# Fitting a helical minibinder to the basic surface of ribosomal protein uS4

A surface rich in arginine and lysine poses a difficult chemical problem. Its charges attract acidic partners, but they are also well solvated, so every salt bridge must repay the cost of displacing water. A binder has to meet those charges while fitting the nonpolar groups scattered among them. The target here, small ribosomal subunit protein uS4 from Oleidesulfovibrio alaskensis, presented such a surface. All structures and binding effects described below were predicted by computation, and none was measured.

Target sequence: MAKYNDSKCRICRREGGKLFLKGDRCYTDKCAFDRRPYAPGQHGRARKKNSDYAVQLREKQKVRRMYGLLEKQFHSYFVKADMSKGVTGSNLLSILERRLDNVIYRLGFANSRSQARQMVRHGIFTVNGRKATIPSIQVKVGDVIEVREKNRKMPVIAEAQEVIARRGCPSWLEADGPNFRGVVKALPQREDIQFPMSEQLIVELYSK

Starting minibinder, 93 residues: GIEEVMAEEKEVEDEFEETNGPGATLYEVNAEDYAKYESGDEDDPEYEEAKAEYEEFEKNRPSDEAWAEFYKKIEELDAKMDKLLDEAEREAQ

Structure prediction before any mutation:
């Protein structure tokens, strides 16, 4: 009896639902789209539909790449957001914003989310006094994020702090750059995300 | 086309997990269950399972170079997707 069977079950629990990783019928034809293709001769309609799909897909690509996520995980965040109470698009953005790598970037400890992710992987930071090495850790209200003392002289952190002094930190976080520390004050709200994005397009893409 | 790029991206992710162990991409980017282990709450009934999974991942953790090569493949496919999406938008106008 191999531990690998337990790992598959744990992955499904992690994603908040059945992932059907083994080709179950639940991945069958998701084919509200495929049920009724356009009749022959409706040419302009076919081009419009492809354009709508391309716009939706473009928005998903933009947001996924901004947060540095792979498709499997991005989709799993959508599934979790859709299962939660509230507006699915807002729930998705909240999940994305609460990632530790994003929080490190928002607090001004890294110059990009990609850099933040790599710094987290290398053990640069603590959460509540414990070393945190997994970029996808979801922060919660009250969490204290700190640069470990031995890493506080890294030039990248000084550079990022200069940028955040002008850019500012979202109101749901409390940045204390001089003490190499940040605190999660609240959960992120849609208004805290100022990057222009139409999260509803992503919801529509994944609901087809 | 677009569907072919999406399928190829899925294959790249699947092959990476096959080489480096189940959930390798999920563990680096999704660790909700590992929060129980990193929190140090040994009374959590899932603590030992989470610890065992994390320790197995750490034994087989891909090198920085393996991750860089993997992400390079993903970025190339994303760029290919961008071109296909640009073409689709131009044709619709």
């Amino acid at each position: 009896m191999a531990k690998y069977n337990d790992s598959k079950c744990r992955i499904c629990r992690r994603e908040g639902g059945k992932l059907f990783l083994k080709g179950d019928r639940c991945y069958t034809d998701k084919c509200a789209f495929d049920r009724r293709p356009y009749a022959p001769g409706q040419h302009g309609r076919a081009r419009k539909k492809n354009s709508d799909y391309a716009v939706q897909l473009r928005e998903k690509q933009k947001v996924r790449r901004m947060y540095g996520l792979l498709e499997k995980q991005f989709h799993s965040y959508f599934v979790k957001a859709d299962m939660s109470k509230g507006v699915t698009g807002s729930n998705l953005l909240s999940i994305l914003e609460r990632r530790l790598d994003n929080v490190i970037y928002r607090l001004g400890f890294a110059n990009s989310r990609s850099q933040a992710r790599q710094m987290v992987r290398h053990g640069i930071f603590t959460v509540n006094g414990r070393k945190a090495t997994i970029p996808s850790i979801q922060v919660k209200v009250g969490d204290v994020i700190e640069v470990r003392e031995k890493n506080r002289k890294m030039p990248v952190i000084a550079e990022a702090q200069e940028v955040i002094a002008r850019r500012g930190c979202p109101s749901w976080l409390e940045a204390d750059g001089p003490n190499f520390r940040g605190v999660v004050k609240a959960l992120p709200q849609r208004e805290d995300i100022q990057f222009p994005m139409s999260e509803q397009l992503i919801v529509e893409l994944y609901s087809k | 086309g677009i569907e072919e790029v999406m399928a190829e991206e899925k294959e790249v992710e699947d092959e990476f997990e096959e080489t480096n162990g189940p959930g390798a991409t999920l563990y680096e980017v999704n660790a909700e269950d590992y929060a129980k282990y990193e929190s140090g709450d040994e009374d959590d009934p899932e603590y030992e399972e989470a610890k065992a999974e994390y320790e197995e991942f750490e034994k087989n953790r891909p090198s920085d170079e393996a991750w860089a090569e993997f992400y390079k493949k993903i970025e190339e496919l994303d760029a290919k997707m961008d071109k296909l999406l640009d073409e689709a938008e131009r044709e619709a106008q």

In the starting model, binder helix 1 ran past target Y53, R64 and K72, and helices 2 and 3 met the target loop around T133 and I134. Helix 4 set acidic side chains against target R58, R64 and R65. Each mutant was compared with the parent sequence, meaning the best design up to that point. Substitutions always refer to the binder.

## E32Q + G40E

Binder E32, in helix 2, formed a salt bridge with target K80, while loop residue G40 grazed target R130. The pair was predicted to be damaging and was dropped. Q32 hydrogen-bonded to target Y77 in a shifted pose, and E40 found no steady partner. Losing the salt bridge may have contributed, although neither substitution was tested alone.

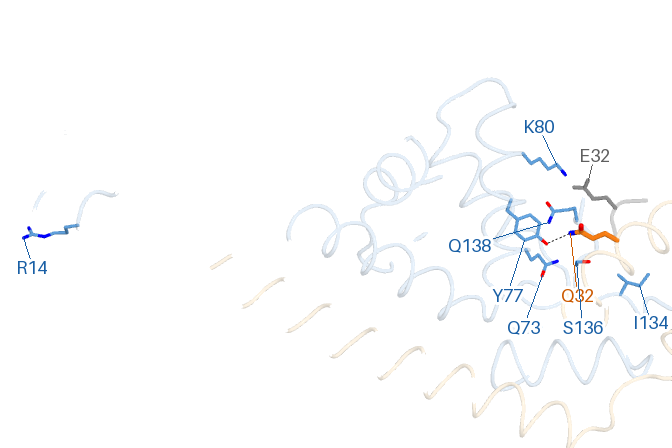
E32Q near target Y77, K80 and S136, with the old side chain in gray, the new one in orange and target residues in blue. Dashes in these pictures mark polar contacts in a single prediction; the text follows the consensus of the predictions, so the two can differ.

## V29Q

V29, in helix 2, made a backbone hydrogen bond to target S136. Glutamine left the modelled interaction about as strong, and the parent sequence stood. The binder shifted, and Q29 hydrogen-bonded to target S76 and the backbone of K72. Binder Y54 lost its bond to target T133, perhaps offsetting these gains.

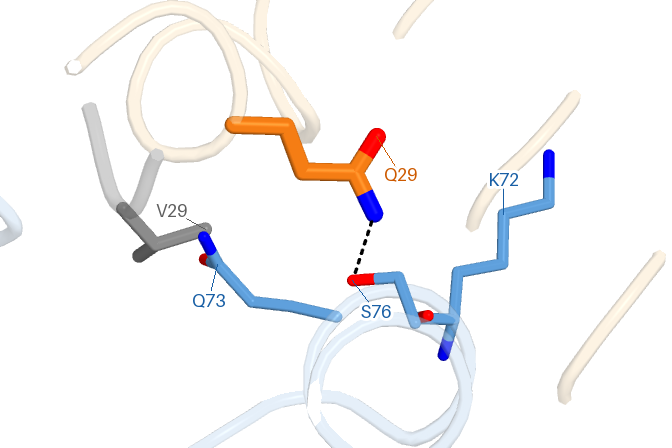
V29Q beside target K72, Q73 and S76, with the old binder laid onto the new pose.

## V29E + M81W + D86E

V29 bonded through its backbone to target S136. In helix 4, M81 lay against target L57 and Q61, and D86 paired with target R58. The modelled interaction became far weaker, and the mutant was discarded. E29 reached target K80 in a shifted pose, but W81 and binder D78 both lost target Q61, and E86 scarcely met R58. The two larger side chains may have unseated helix 4.

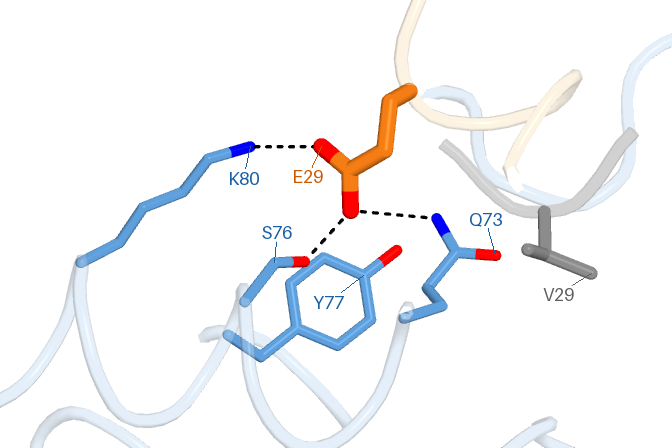
V29E with target Q73, S76, Y77 and K80, the old binder overlaid on the new pose.

## E28L + L85W

E28, in helix 2, formed a salt bridge with target R121, and L85, in helix 4, rested on target A54, L57 and R58. This combination was predicted to be severely damaging and was not kept. No reliable pose emerged, so contacts could not show whether the lost charge or the added bulk mattered more.

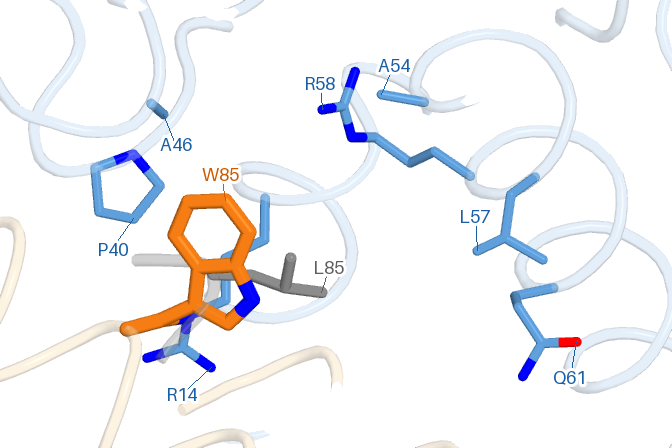
The L85W site, with target A54, L57, R58 and Q61.

## N30Y + W67R + A92W

N30, in helix 2, had no stable target contact. In helix 4, W67 packed against target R121 and A92 against target S51. Changing all three made the modelled interaction far weaker, so the parent sequence remained. The mutant could not be placed with confidence. Repulsion between binder R67 and target R121 was one plausible cause.

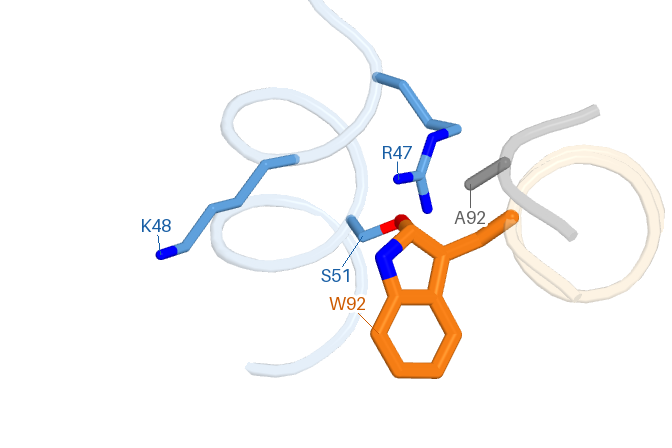
The A92W site, with target R47, K48 and S51.

## F70I

Binder F70, in helix 4, lay against target L70. With isoleucine the modelled interaction grew stronger, and this mutant became the parent sequence. I70 kept the contact while the pose shifted, bringing binder E9 and E13 against target E71. The smaller, branched side chain probably let the helices settle more comfortably around the target leucine.

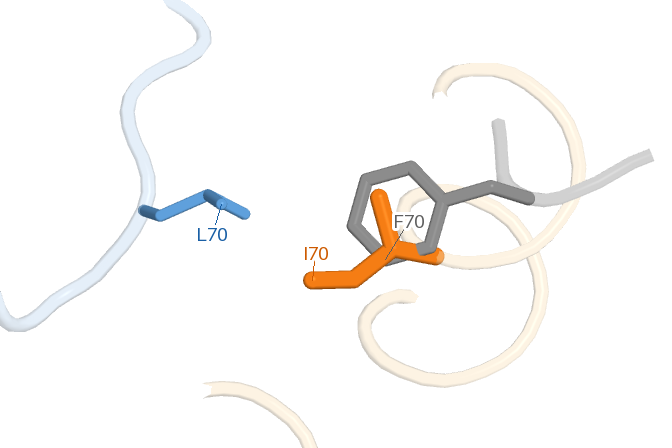
Binder substitution F70I beside target L70.

## L85R

L85 covered target A54, L57 and R58. Arginine was predicted to be damaging, and leucine was retained. R85 formed a salt bridge with target E15, but it gave up A54 and L57 and sat close to target R14 and R58. Repulsion and lost nonpolar packing likely outweighed the new ion pair.

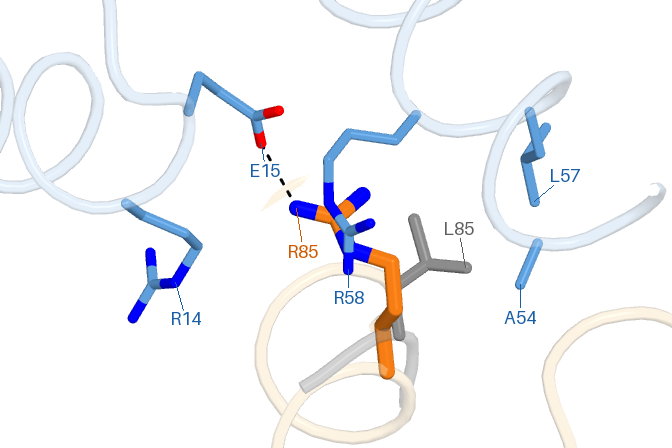
L85R among target R14, E15, A54, L57 and R58.

## T25I + R61M + I70Y

Binder T25, in helix 2, and I70 both touched target L70, while loop residue R61 hydrogen-bonded to target T133. The modelled interaction weakened, and the set was rejected. In a shifted pose, I25 and Y70 still met target L70, but M61 exchanged the hydrogen bonds for packing against target R121 and P135. Restoring an aromatic ring at position 70 may have undone the benefit of isoleucine, though this was not isolated.

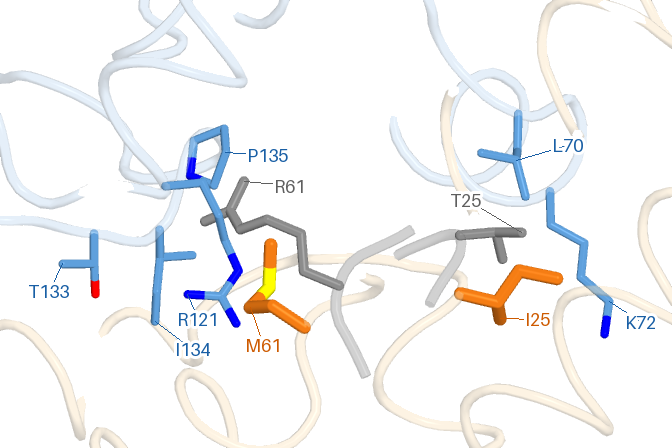
T25I and R61M with target L70, K72, R121, T133 and P135.

## M6E + E38F

M6, in helix 1, only brushed target Y53 and L57, and E38, in helix 2, by now made just a glancing contact with target K131. The pair was predicted to be slightly advantageous and was carried forward. E6 hydrogen-bonded to target Y53, and F38 spread over target V127, R130, A132 and I137. Binder Y37 and Y47 also gained contact with target R130. Either substitution could have supplied the small gain.

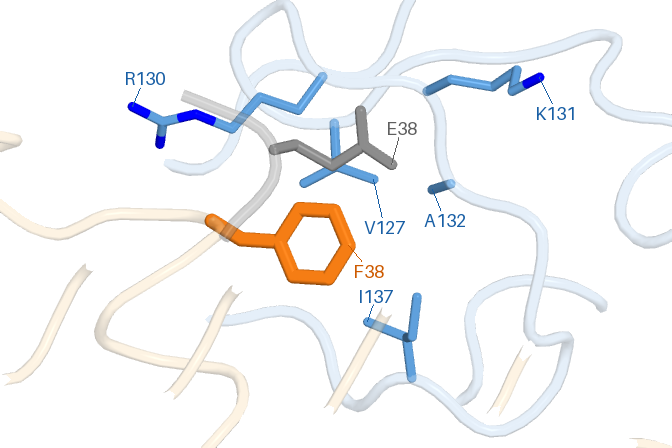
E38F with target V127, R130, A132 and I137, the old binder superimposed on the new pose.

## E17D

E17, in helix 1, was paired with target K72. Shortening it was predicted to be tolerated without benefit, so the parent sequence stayed. D17 preserved the salt bridge, suggesting that the flexible lysine could accommodate either acid.

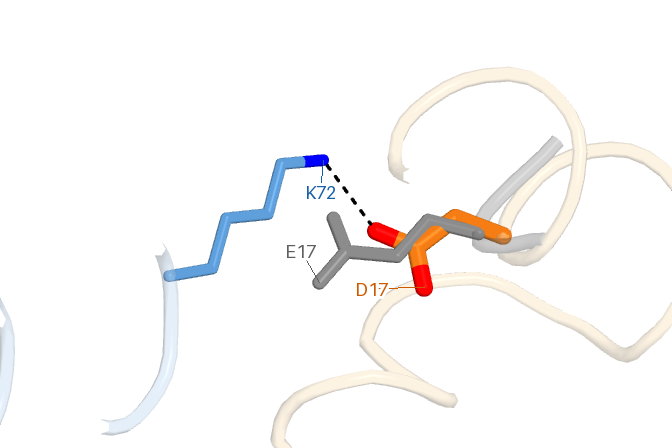
E17D beside target K72.

## S39I + R61Q + Y71D

S39, in helix 2, lightly touched target N128, R130, K140 and D143. R61 bonded to the target backbone at R121 and T133, and Y71, in helix 4, lay on target L70 and R117. The modelled interaction barely changed, and none of the three was adopted. I39 remained peripheral, Q61 kept the bond to T133, and D71 had no steady partner. Relief of repulsion between binder R61 and target R121 may have balanced the lost tyrosine packing.

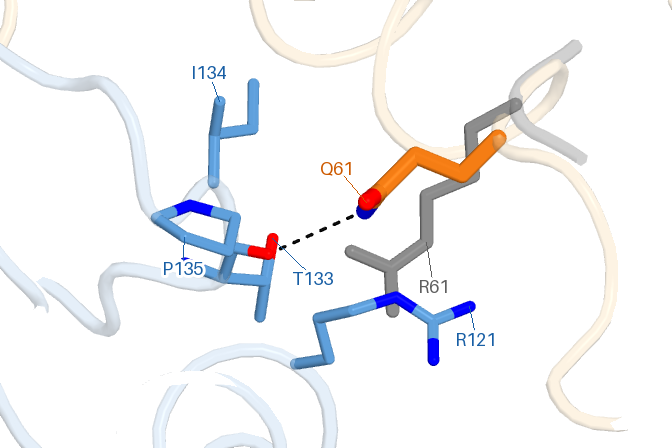
R61Q with target R121, T133, I134 and P135.

## F38N

The ring of F38 covered target V127, R130, A132 and I137. Asparagine was predicted to be tolerated but no better, and phenylalanine remained. N38 hydrogen-bonded to target N128 and the backbone of V127. Polar bonds could apparently replace the packing, so the earlier gain need not have depended on the ring.

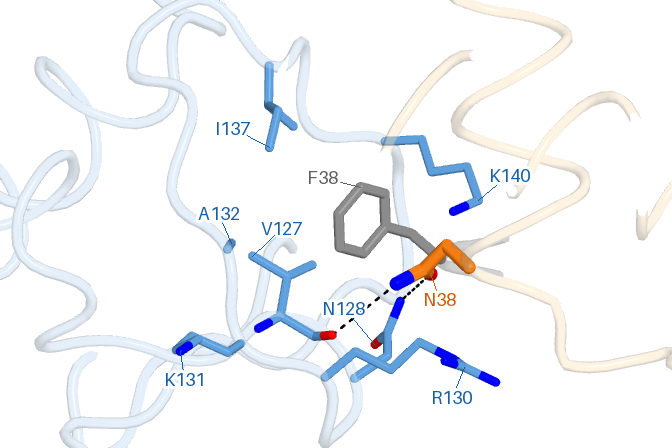
F38N among target V127, N128, R130, A132 and I137.

## A92W

A92, near the binder's C terminus, made only fleeting contact with target R47 and S51. Tryptophan left the modelled interaction essentially unchanged and was not retained. W92 packed against target S51, A54 and V55, while contacts elsewhere were rearranged. This suggested that N30Y or W67R had harmed the earlier triple mutant, although the parent sequence had since changed.

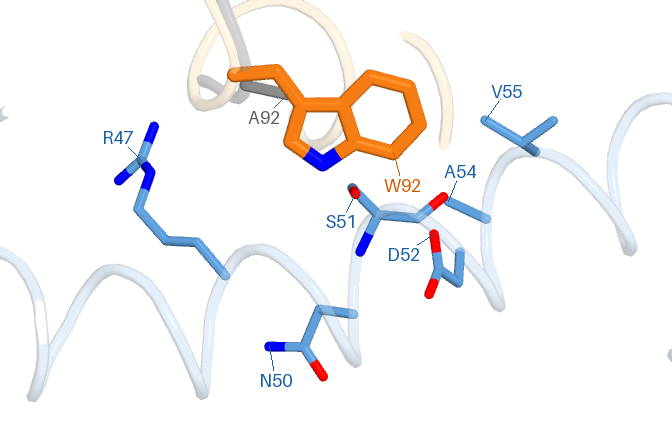
A92W with target R47, S51, A54 and V55.

## T25Y

T25 touched target L70 and bonded through its backbone to target Q73. The substitution was predicted to be neutral, and threonine stayed. Y25 made the same two contacts, so the larger side chain seemed to add little.

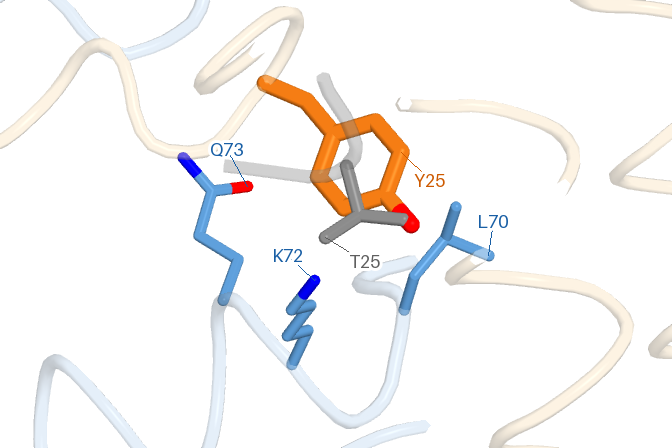
T25Y beside target L70, K72 and Q73.

## E17D + G40L + R90E

E17 paired with target K72, G40 skimmed target R130, and R90, in helix 4, had no lasting target contact. Together the substitutions strengthened the modelled interaction, and all three entered the parent sequence. D17 kept the salt bridge, the L40 backbone hydrogen-bonded to target R130, and E90 remained unpaired. Because E17D alone had been neutral, the gain probably involved the other two. Leucine may have steadied the loop, and the charge reversal may have improved long-range attraction to the basic target.

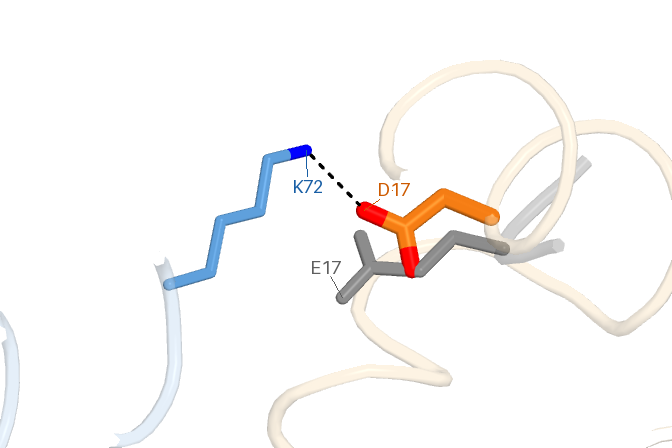
E17D and target K72.

## Y71W

Y71 rested on target L70 and R117. Tryptophan was predicted to be tolerated, with no advantage, and was not carried forward. W71 lay against target G68, L69 and L70 but left R117, apparently an even exchange.

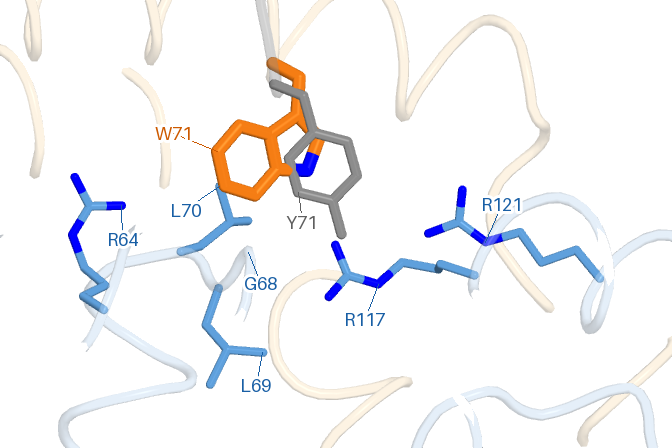
Y71W with target G68, L69, L70 and R117.

## V29E + D78Q + L85Y

V29 now contacted target Q73, Y77 and K80. D78, in helix 4, bridged target R64 and R65 and hydrogen-bonded to Q61, while L85 lay on target A54, L57 and R58. The modelled interaction held about level, leaving the parent sequence in place. E29 gained a salt bridge with target R99, Q78 kept only packing against target R65, and Y85 met target R14 and R58. The new ion pair may have compensated for those lost. Neither glutamate at 29 nor a ring at 85 was therefore always damaging in the predictions.

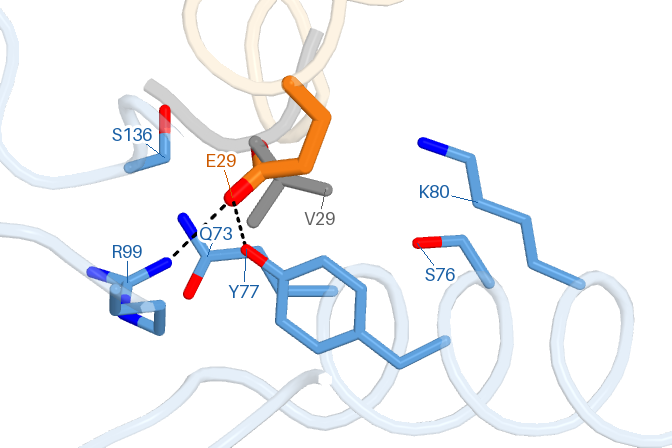
V29E with target Q73, Y77, K80 and R99.

## The resulting design

The best design carried M6E + E17D + E38F + G40L + F70I + R90E. Its modelled interaction was far stronger than that of the starting binder, and its interface was predicted with confidence.

Final sequence: GIEEVEAEEKEVEDEFDETNGPGATLYEVNAEDYAKYFSLDEDDPEYEEAKAEYEEFEKNRPSDEAWAEIYKKIEELDAKMDKLLDEAEEEAQ

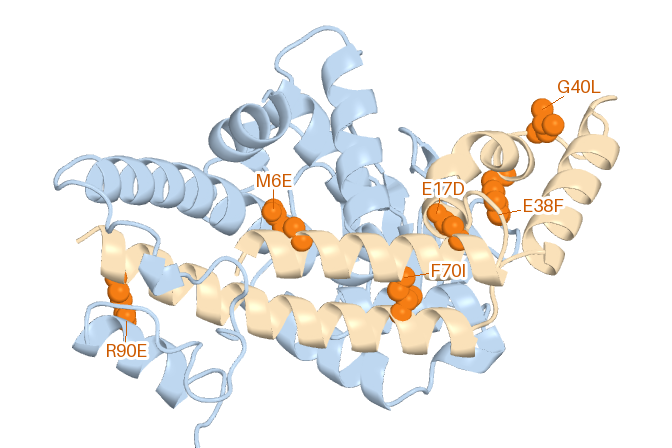
The final complex, with the target in pale blue, the binder in pale orange and side chains that differ from the start as orange spheres.

## What the predictions favored

The favored binder met the target's basic residues with acids. Binder E9, D78 and D82 engaged target R64 or R65, binder D86 and E89 met target R58, binder D14 and D17 met target K72, and binder E28 met target R121. Either acid served at position 17, and reversing the charge at 90 belonged to an advantageous set, along with leucine at 40.

Between the charges, the predictions favored aliphatic side chains of moderate size. The clearest case was isoleucine at binder position 70, against target L70, while binder M81 and L85 covered the patch around target L57. Binder W67 lay on target R121, and position 38 could meet the region around target V127 with either phenylalanine or asparagine. Positions 25, 29, 71 and 92 accepted larger side chains without predicted benefit, so added contact alone was a poor guide.

The predictions argued against a positive charge at binder position 85 and an aromatic ring at 70. They also warned, with less certainty about individual causes, against combinations that put tryptophan at 81 or 85 or removed binder E28, E32, W67 or D86.